User: The target is a DUF3768 domain-containing protein from Alphaproteobacteria: MSTLDTDRDALQEMQDEHTARIRELNDAFRTRTGLIAPWIALGELVITRGVAAHGNDFINRALEEVRAFSEFTESNDPWGEHDFGVFALDGVTLNWKVDCYDEERETASPDASDPAQTRRVLTVMLAEEY

The starting antibody Fv, numbered sequentially along each chain, is: VH: QVQLVQSGAEVKKPGASVKVSCKASGYGFTNYLINWMRQAPGQGLEWMGWIRPDRGRTTYADKFQGRVTFTLDTSISTAYMELSRLRSDDTAVYYCARRDIHGPLLGIIFIWGQGTLVTVSS VL: DVVMTQSPLSLPVTLGQPASISCRSSQSVENSDGNILLHWYLQKPGQSPQLLIYEASNRASGVPDRFSGSGSGTDFTLKISRVEAEDVGVYYCMQQRKGTGTFGQGTKLEIK

Predicted starting complex, target first:
Amino acid sequence: MSTLDTDRDALQEMQDEHTARIRELNDAFRTRTGLIAPWIALGELVITRGVAAHGNDFINRALEEVRAFSEFTESNDPWGEHDFGVFALDGVTLNWKVDCYDEERETASPDASDPAQTRRVLTVMLAEEY
Amino acid sequence: QVQLVQSGAEVKKPGASVKVSCKASGYGFTNYLINWMRQAPGQGLEWMGWIRPDRGRTTYADKFQGRVTFTLDTSISTAYMELSRLRSDDTAVYYCARRDIHGPLLGIIFIWGQGTLVTVSS
Amino acid sequence: DVVMTQSPLSLPVTLGQPASISCRSSQSVENSDGNILLHWYLQKPGQSPQLLIYEASNRASGVPDRFSGSGSGTDFTLKISRVEAEDVGVYYCMQQRKGTGTFGQGTKLEIK
Repeated sequence: MSTLDTDRDALQEMQDEHTARIRELNDAFRTRTGLIAPWIALGELVITRGVAAHGNDFINRALEEVRAFSEFTESNDPWGEHDFGVFALDGVTLNWKVDCYDEERETASPDASDPAQTRRVLTVMLAEEY
Repeated sequence: QVQLVQSGAEVKKPGASVKVSCKASGYGFTNYLINWMRQAPGQGLEWMGWIRPDRGRTTYADKFQGRVTFTLDTSISTAYMELSRLRSDDTAVYYCARRDIHGPLLGIIFIWGQGTLVTVSS
Repeated sequence: DVVMTQSPLSLPVTLGQPASISCRSSQSVENSDGNILLHWYLQKPGQSPQLLIYEASNRASGVPDRFSGSGSGTDFTLKISRVEAEDVGVYYCMQQRKGTGTFGQGTKLEIK
């Protein structure tokens, strides 16, 4: 086994552990319970206009689906971060996603595995709004 | 509309480095991978690797490991490919291309830049 | 790395006749869900490559229905039911299993 092969294996293991930490943080963020209004006020939850047009009951049920979402596969979650999903509610197809921003929410987080450097935002949208 | 616009053609001497830029517009830059490919004159496409802008994460094809570096400037939605220790057989058109980060249930859309000719000659 | 092998490398075709291009991979390009991460691109003269078929059999937006793709595992085929003048160019298969990318050598289609 060459030195390059050994270095590559060690790098892959580090990346796998880094990915697992991001996934854990994304899952914790997405599945947390609490009031919708504080999430929105903190800039941590975005409900798009298309979803909002369906009314508050629909929004609440959509968030329940997002919290319960567990059907991650290689096809729909190829990066293993649990940061995106597609689901249906009342015949409407929706997406959710978790974006990881820097502290100022201007650009991508420098390290999404580090909560101190990361501001997470959950967005719930109609599939056509993606 | 979605576009990838690359920097202009370059002429380099062997041993030098080249840095090709790829400016994205019309979409959320951090939502998609940037792939890099090249095509030597009269030859086929060769994949060089990708960079994931929202994580800065890279993968390089084995052939280019150690000679290529992908970087970003997200403030101007621009990706860069730098290839060092140039040889005459690095003469090629270099392409950037966009790929979805998220799963294929929404389909895979692959938008290509116009290409950048890099000529390496003494 | 996955090696992608295309045949033929040169394909002269009479206008209006069918064409068939084969692509073989050194390893399976199916993911654990059974999705086939094998795509076809067309590079017309003087242009950047453009997506033709994704995931072995799905036509990209705007691609005419005379193009079809098939195959599974390691063996894939692109077919053109009736070749038109605008179909001239180089056809590439590409795999992207596990975040990598690998192109076949290309098949140059010409009208003769």

All structures and binding effects here are predicted, not measured.

The first trial is VH Asn31Asp + VH Ile101Glu + VL Asp33Glu. Originally, VH Asn31 grazes target Lys97 and Asp99, VH Ile101 packs against target Trp79, and VL Asp33 hydrogen-bonds to the target's Thr73–Ser75 loop. What happens?

Reply: The variant is expected to be a much weaker binder, so the start remains the reference. No reliable pose emerges. Glutamate may be too long for the loop's hydrogen bonds, or too polar beside the tryptophan.

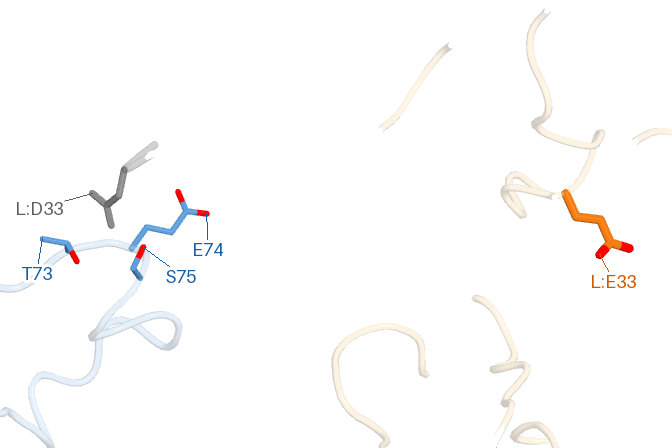
VL Asp33Glu overlaid on the reference pose near target Thr73–Ser75, with the old side chain gray, the new orange and target residues blue. Each close-up shows one of several predicted models, with close polar atoms joined by dashes; the discussion ignores those that don't recur across predictions.

User: What about VH Asn31His + VH Leu106His + VL Asp33Arg? Two positions recur, and VH Leu106 has no steady contact.

Reply: Expect a much weaker binder, with no dependable pose. Both trials replace VL Asp33, suggesting that its short carboxylate suits the loop's hydroxyls and backbone, though neither isolates it.

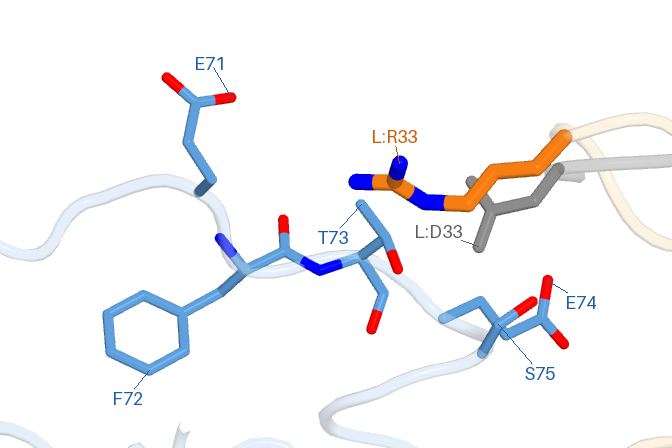
VL Asp33Arg overlaid on the reference pose near target Glu71–Ser75.

User: And VH Trp50Ala + VH Pro53Val + VL Arg97Thr? The old residues respectively rest against target Trp79, brush target Ala108 and form a salt bridge with target Glu74.

Reply: This is expected to be a stronger binder and becomes the reference. None of the replacements makes steady contact, but the pose shifts: VH Arg57 reaches target Trp79, and VH Asp54 moves away from target Asp83. Easing that repulsion may help.

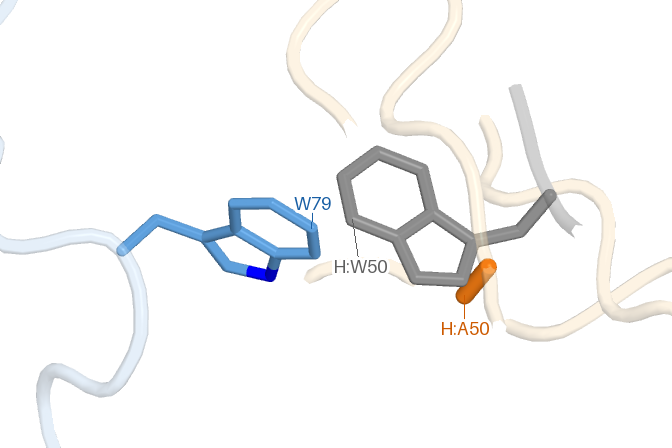
VH Trp50Ala beside target Trp79.

User: Next is VH Leu33Thr + VH Arg55His + VH Arg57Tyr. The leucine touches target Trp79. In CDR-H2, VH Arg55 pairs with target Glu81, while VH Arg57 contacts target Gln15, Thr19 and Trp79.

Reply: A much weaker binder is expected, and its placement is uncertain. Losing a salt bridge along with packing around the tryptophan could explain it.

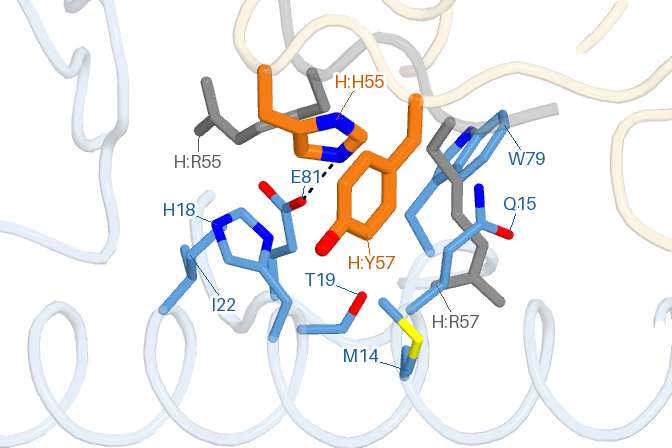
VH Arg57Tyr + VH Arg55His near target Gln15, Thr19, Trp79 and Glu81.

User: How about VH Leu106Gly + VL Glu30Val + VL Lys98Pro? The leucine now touches target Pro78, the glutamate nothing steadily, and the lysine target Glu74.

Reply: It is expected to bind about equally well, so the reference stays. Glycine loses its contact, while VL Pro98 settles against target Pro78 and Trp79, perhaps compensating.

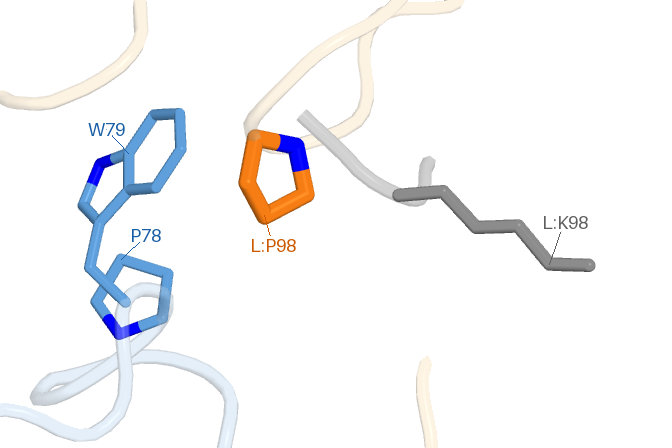
VL Lys98Pro near target Pro78 and Trp79, with the reference overlaid on the new pose.

User: Consider VH Asp54Leu + VH Arg57Lys + VH Gly103His. The aspartate skims target Ala108, the arginine hydrogen-bonds to target Thr19, and the glycine skims target Phe84 and Tyr130.

Reply: That is expected to be a far weaker binder. Without a trustworthy pose the cause is unclear, though lysine may not reproduce arginine's flat packing surface.

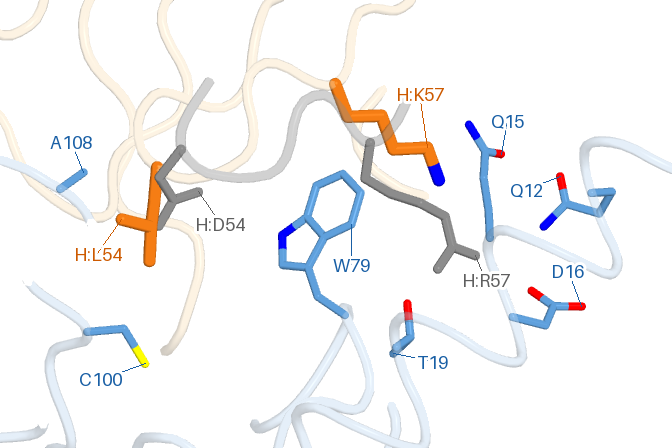
VH Arg57Lys + VH Asp54Leu near target Gln15, Thr19, Trp79 and Ala108.

User: What of VH Thr30Leu + VH Asp54Asn + VH Arg99Ala? The CDR-H1 threonine lies against target Ala108, the aspartate grazes it, and the CDR-H3 arginine has no steady partner.

Reply: The result is expected to be a much stronger binder, and it becomes the reference. In a shifted pose, VH Leu30 covers target Thr107 and Ala108, framework VH Thr74 hydrogen-bonds to that threonine, and VH Ile101 and VH Leu106 meet target Trp79. Added nonpolar packing probably helps, but no single mutation can be credited.

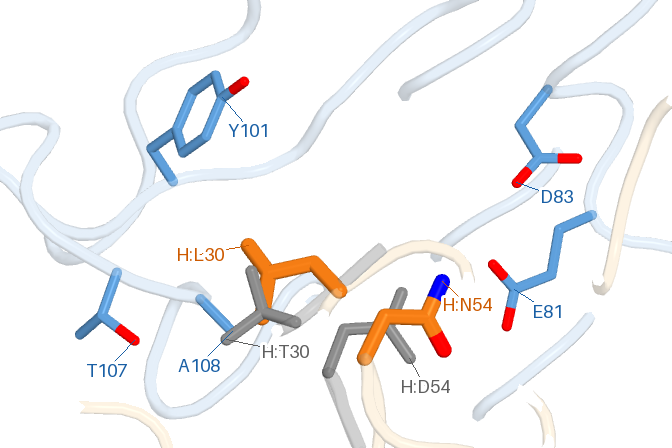
VH Thr30Leu + VH Asp54Asn near target Asp83, Thr107 and Ala108, with the earlier binder overlaid on the new pose.

User: Then VH Leu30Ile + VH Asn31Gly + VH Leu106Pro? VH Leu30 has those contacts, VH Asn31 has no steady ones, and VH Leu106 spans target Asn76, Pro78 and Trp79.

Reply: Here a much weaker binder is expected. Isoleucine trades target Thr107 for Tyr101, glycine makes no contact, and proline only brushes target Ser75. Lost CDR-H3 packing may matter in this pose.

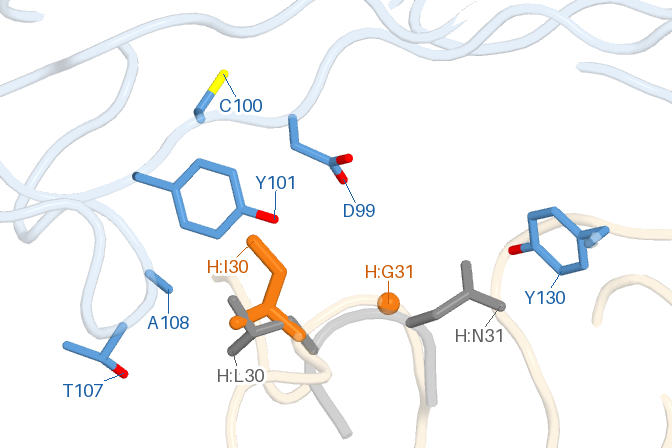
VH Leu30Ile + VH Asn31Gly near target Tyr101, Thr107 and Ala108.

User: How does VH Arg55Asn + VH Arg57His + VH Gly103Ile fare? The arginines meet target Glu81 and Gln15 respectively, and the glycine grazes target Phe84 and Tyr130.

Reply: It is expected to be a far weaker binder. Asparagine and histidine hydrogen-bond to target Glu81, and isoleucine meets both aromatic rings, but the pose shifts and VH Leu30 loses its packing. Neutral hydrogen bonds may substitute poorly for the salt bridge.

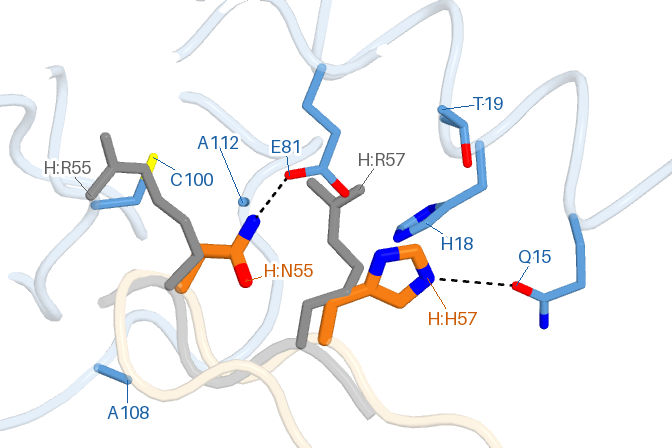
VH Arg55Asn + VH Arg57His near target Gln15 and Glu81, with the reference overlaid on the new pose.

User: Take VH Gly103Ala + VH Leu106Lys + VL Ser32Tyr. The glycine borders those rings, the leucine covers the target's Trp79 loop, and the serine hydrogen-bonds to target Glu74.

Reply: Expect a much weaker binder. Alanine adds little, lysine swaps packing for a hydrogen bond to target Ser75's backbone, and tyrosine keeps only the backbone bond to target Glu74. Neighboring VL Asn31 also loses its contacts, suggesting a loosened CDR-L1.

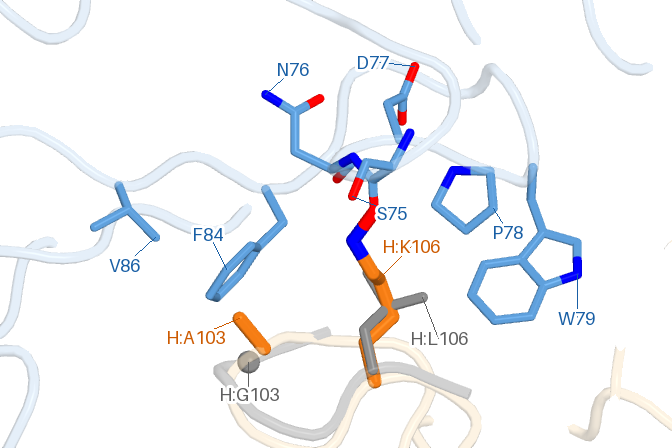
VH Leu106Lys + VH Gly103Ala near target Ser75–Trp79 and Phe84.

User: And VH Gly28Thr + VH Leu106Arg + VL Ala60Phe? Only the leucine has steady contacts, on that same loop.

Reply: This one is expected to be a weaker binder. Arginine reaches target Ser75's backbone and retains target Pro78, but leaves Trp79, and the other replacements make no contact. A charged side chain may fit this patch less well.

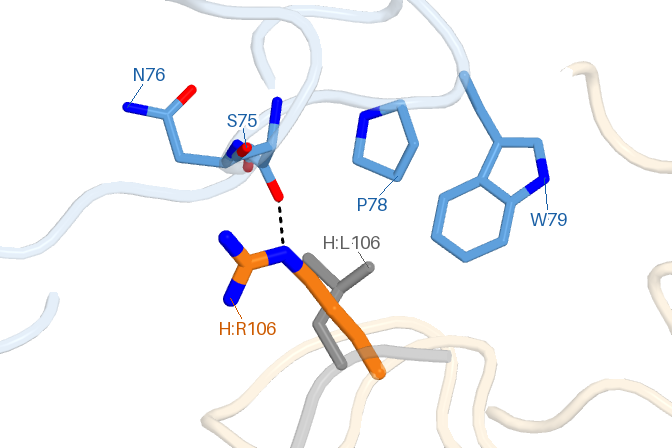
VH Leu106Arg near target Ser75, Asn76, Pro78 and Trp79.

User: What about VH Leu30Gln + VH Arg55Asn + VL Asn31Lys? Their respective target partners are Thr107 and Ala108, Glu81, and Glu74 and Ser75.

Reply: A far weaker binder is expected. Glutamine moves to target Tyr101, asparagine reduces the salt bridge to a hydrogen bond, and lysine loses the bond to target Ser75. Any of these could contribute.

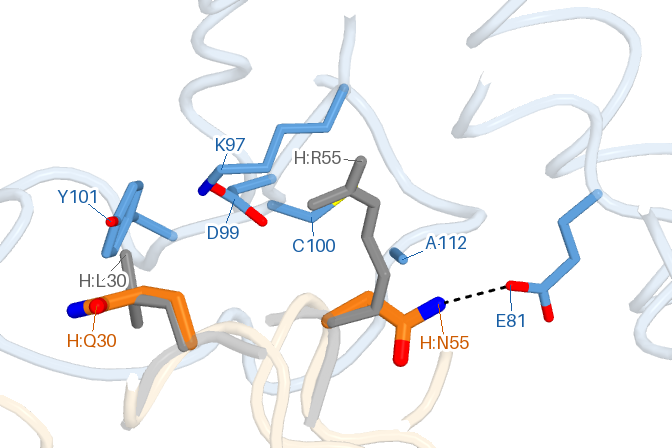
VH Arg55Asn + VH Leu30Gln near target Glu81, Cys100 and Tyr101, with the reference overlaid on the new pose.

User: Next comes VH Arg52Ser + VH His102Phe + VL Asn35Tyr. The arginine engages target Trp79 and Glu81, the histidine target Asp83, Phe84 and Tyr130, and the asparagine grazes target Ser75.

Reply: The variant is expected to be a much weaker binder and has no settled pose. Serine probably cannot replace an arginine that supplies both packing and charge, and phenylalanine lacks histidine's polar nitrogens.

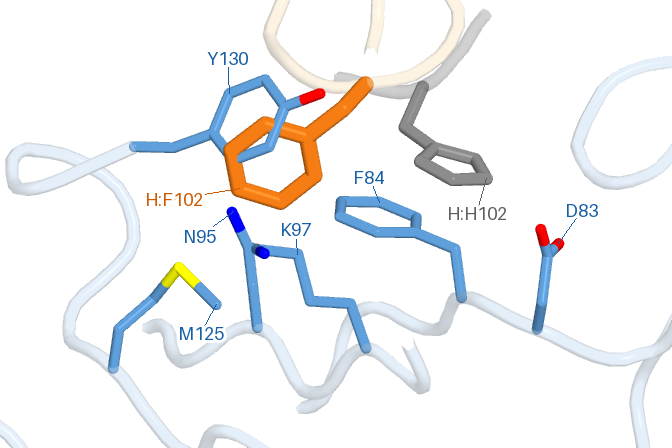
VH His102Phe overlaid on the reference pose near target Asp83, Phe84 and Tyr130.

User: How about VH Arg55Ile + VH Gly103Trp + VL Ser32Asn? The arginine pairs with target Glu81, the glycine skims target Phe84, and the serine bonds to target Glu74.

Reply: Again, expect a much weaker binder with no reliable pose. Isoleucine cannot form the salt bridge, and tryptophan may crowd the interface.

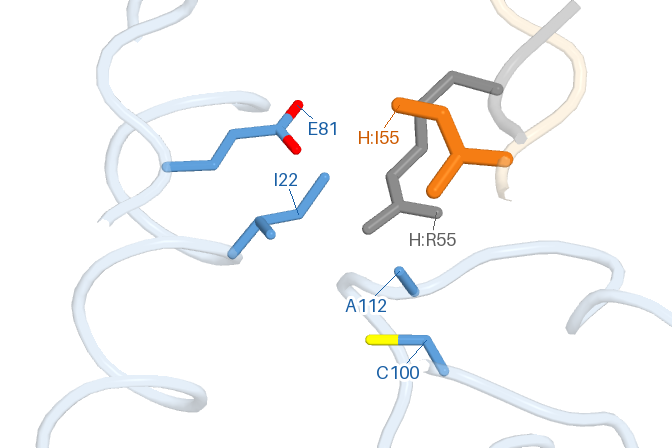
VH Arg55Ile near target Ile22, Glu81, Cys100 and Ala112.

User: Consider VH Asn31Asp + VL Asn35Ile + VL Ala60Phe. Only VL Asn35 touches the target, lightly, at Ser75.

Reply: This is expected to be a stronger binder and becomes the reference. VH Asp31 forms a salt bridge with target Lys97, while the VL mutations add no contacts. That bridge may outweigh repulsion from target Asp99 and VH His102's lost bond to target Asp83. The first trial shared this aspartate, so its outcome probably reflects the accompanying mutations or the different background.

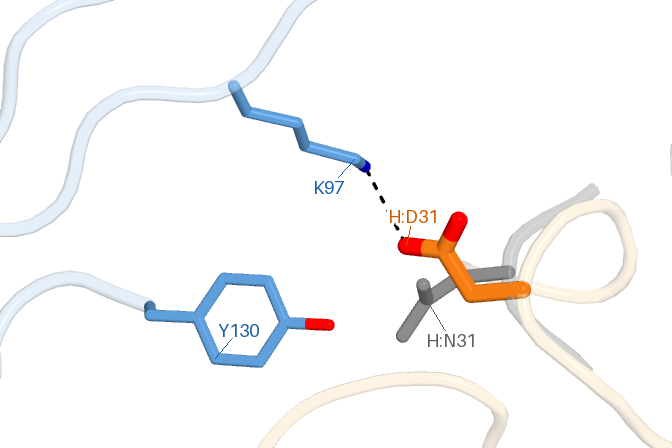
VH Asn31Asp near target Lys97 and Tyr130.

User: And VH Leu33Ile + VH Arg57Pro + VH Leu106Val? Their respective target partners are Trp79, helical Gln15 and His18, and Asn76 and Pro78.

Reply: It is expected to be a much weaker binder. Isoleucine keeps its contact, but proline loses the hydrogen bond to target His18 and the shorter valine misses target Asn76. Proline might also strain CDR-H2.

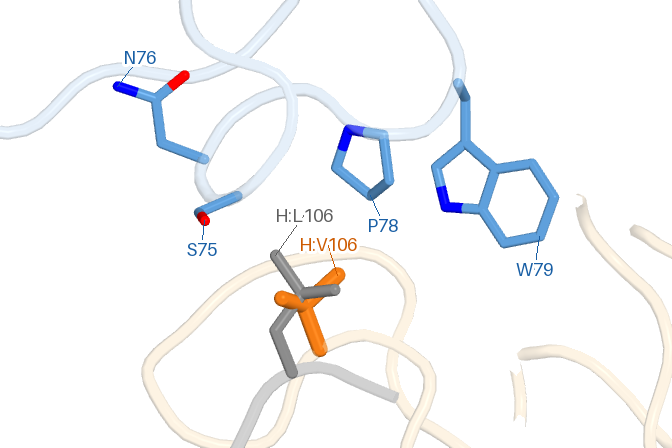
VH Leu106Val near target Asn76, Pro78 and Trp79.

User: Which design is best overall?

Reply: The current reference, expected to be a much stronger binder than the start. It carries VH Thr30Leu + Asn31Asp + Trp50Ala + Pro53Val + Asp54Asn + Arg99Ala and VL Asn35Ile + Ala60Phe + Arg97Thr: VH: QVQLVQSGAEVKKPGASVKVSCKASGYGFLDYLINWMRQAPGQGLEWMGAIRVNRGRTTYADKFQGRVTFTLDTSISTAYMELSRLRSDDTAVYYCARADIHGPLLGIIFIWGQGTLVTVSS VL: DVVMTQSPLSLPVTLGQPASISCRSSQSVENSDGIILLHWYLQKPGQSPQLLIYEASNRFSGVPDRFSGSGSGTDFTLKISRVEAEDVGVYYCMQQTKGTGTFGQGTKLEIK

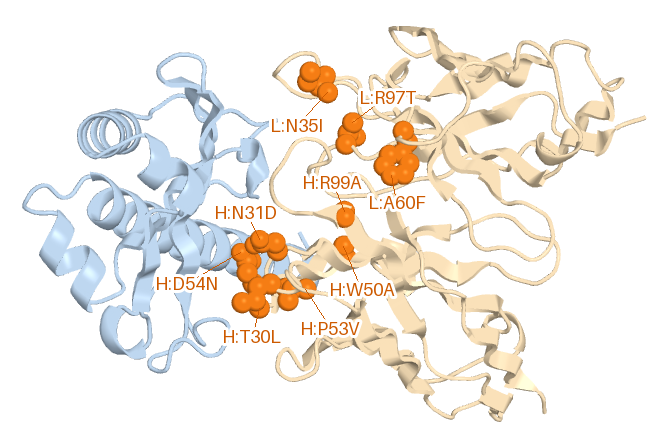
The final complex, with the target pale blue, the binder pale orange and side chains that differ from the start as orange spheres.

User: What does this target want from a binder?

Reply: The predictions favor nonpolar side chains around the target's Pro78–Trp79 loop, supplied by VH Leu33, Ile101 and Leu106, with VH Leu30 against target Thr107 and Ala108. They favor complementary charges: VH Arg52 and Arg55 at target Glu81, and VH Asp31 at target Lys97. VH Arg57 reaches the target helix, and the VH His102 ring meets target Phe84 and Tyr130. Small polar residues, VL Asn31, Ser32 and Asp33, hydrogen-bond to target Thr73–Ser75.

They disfavor replacing those arginines, enlarging those CDR-L1 residues or VH Gly103, and putting a positive charge at VH position 106. Because the mutations come in groups, each preference remains an inference.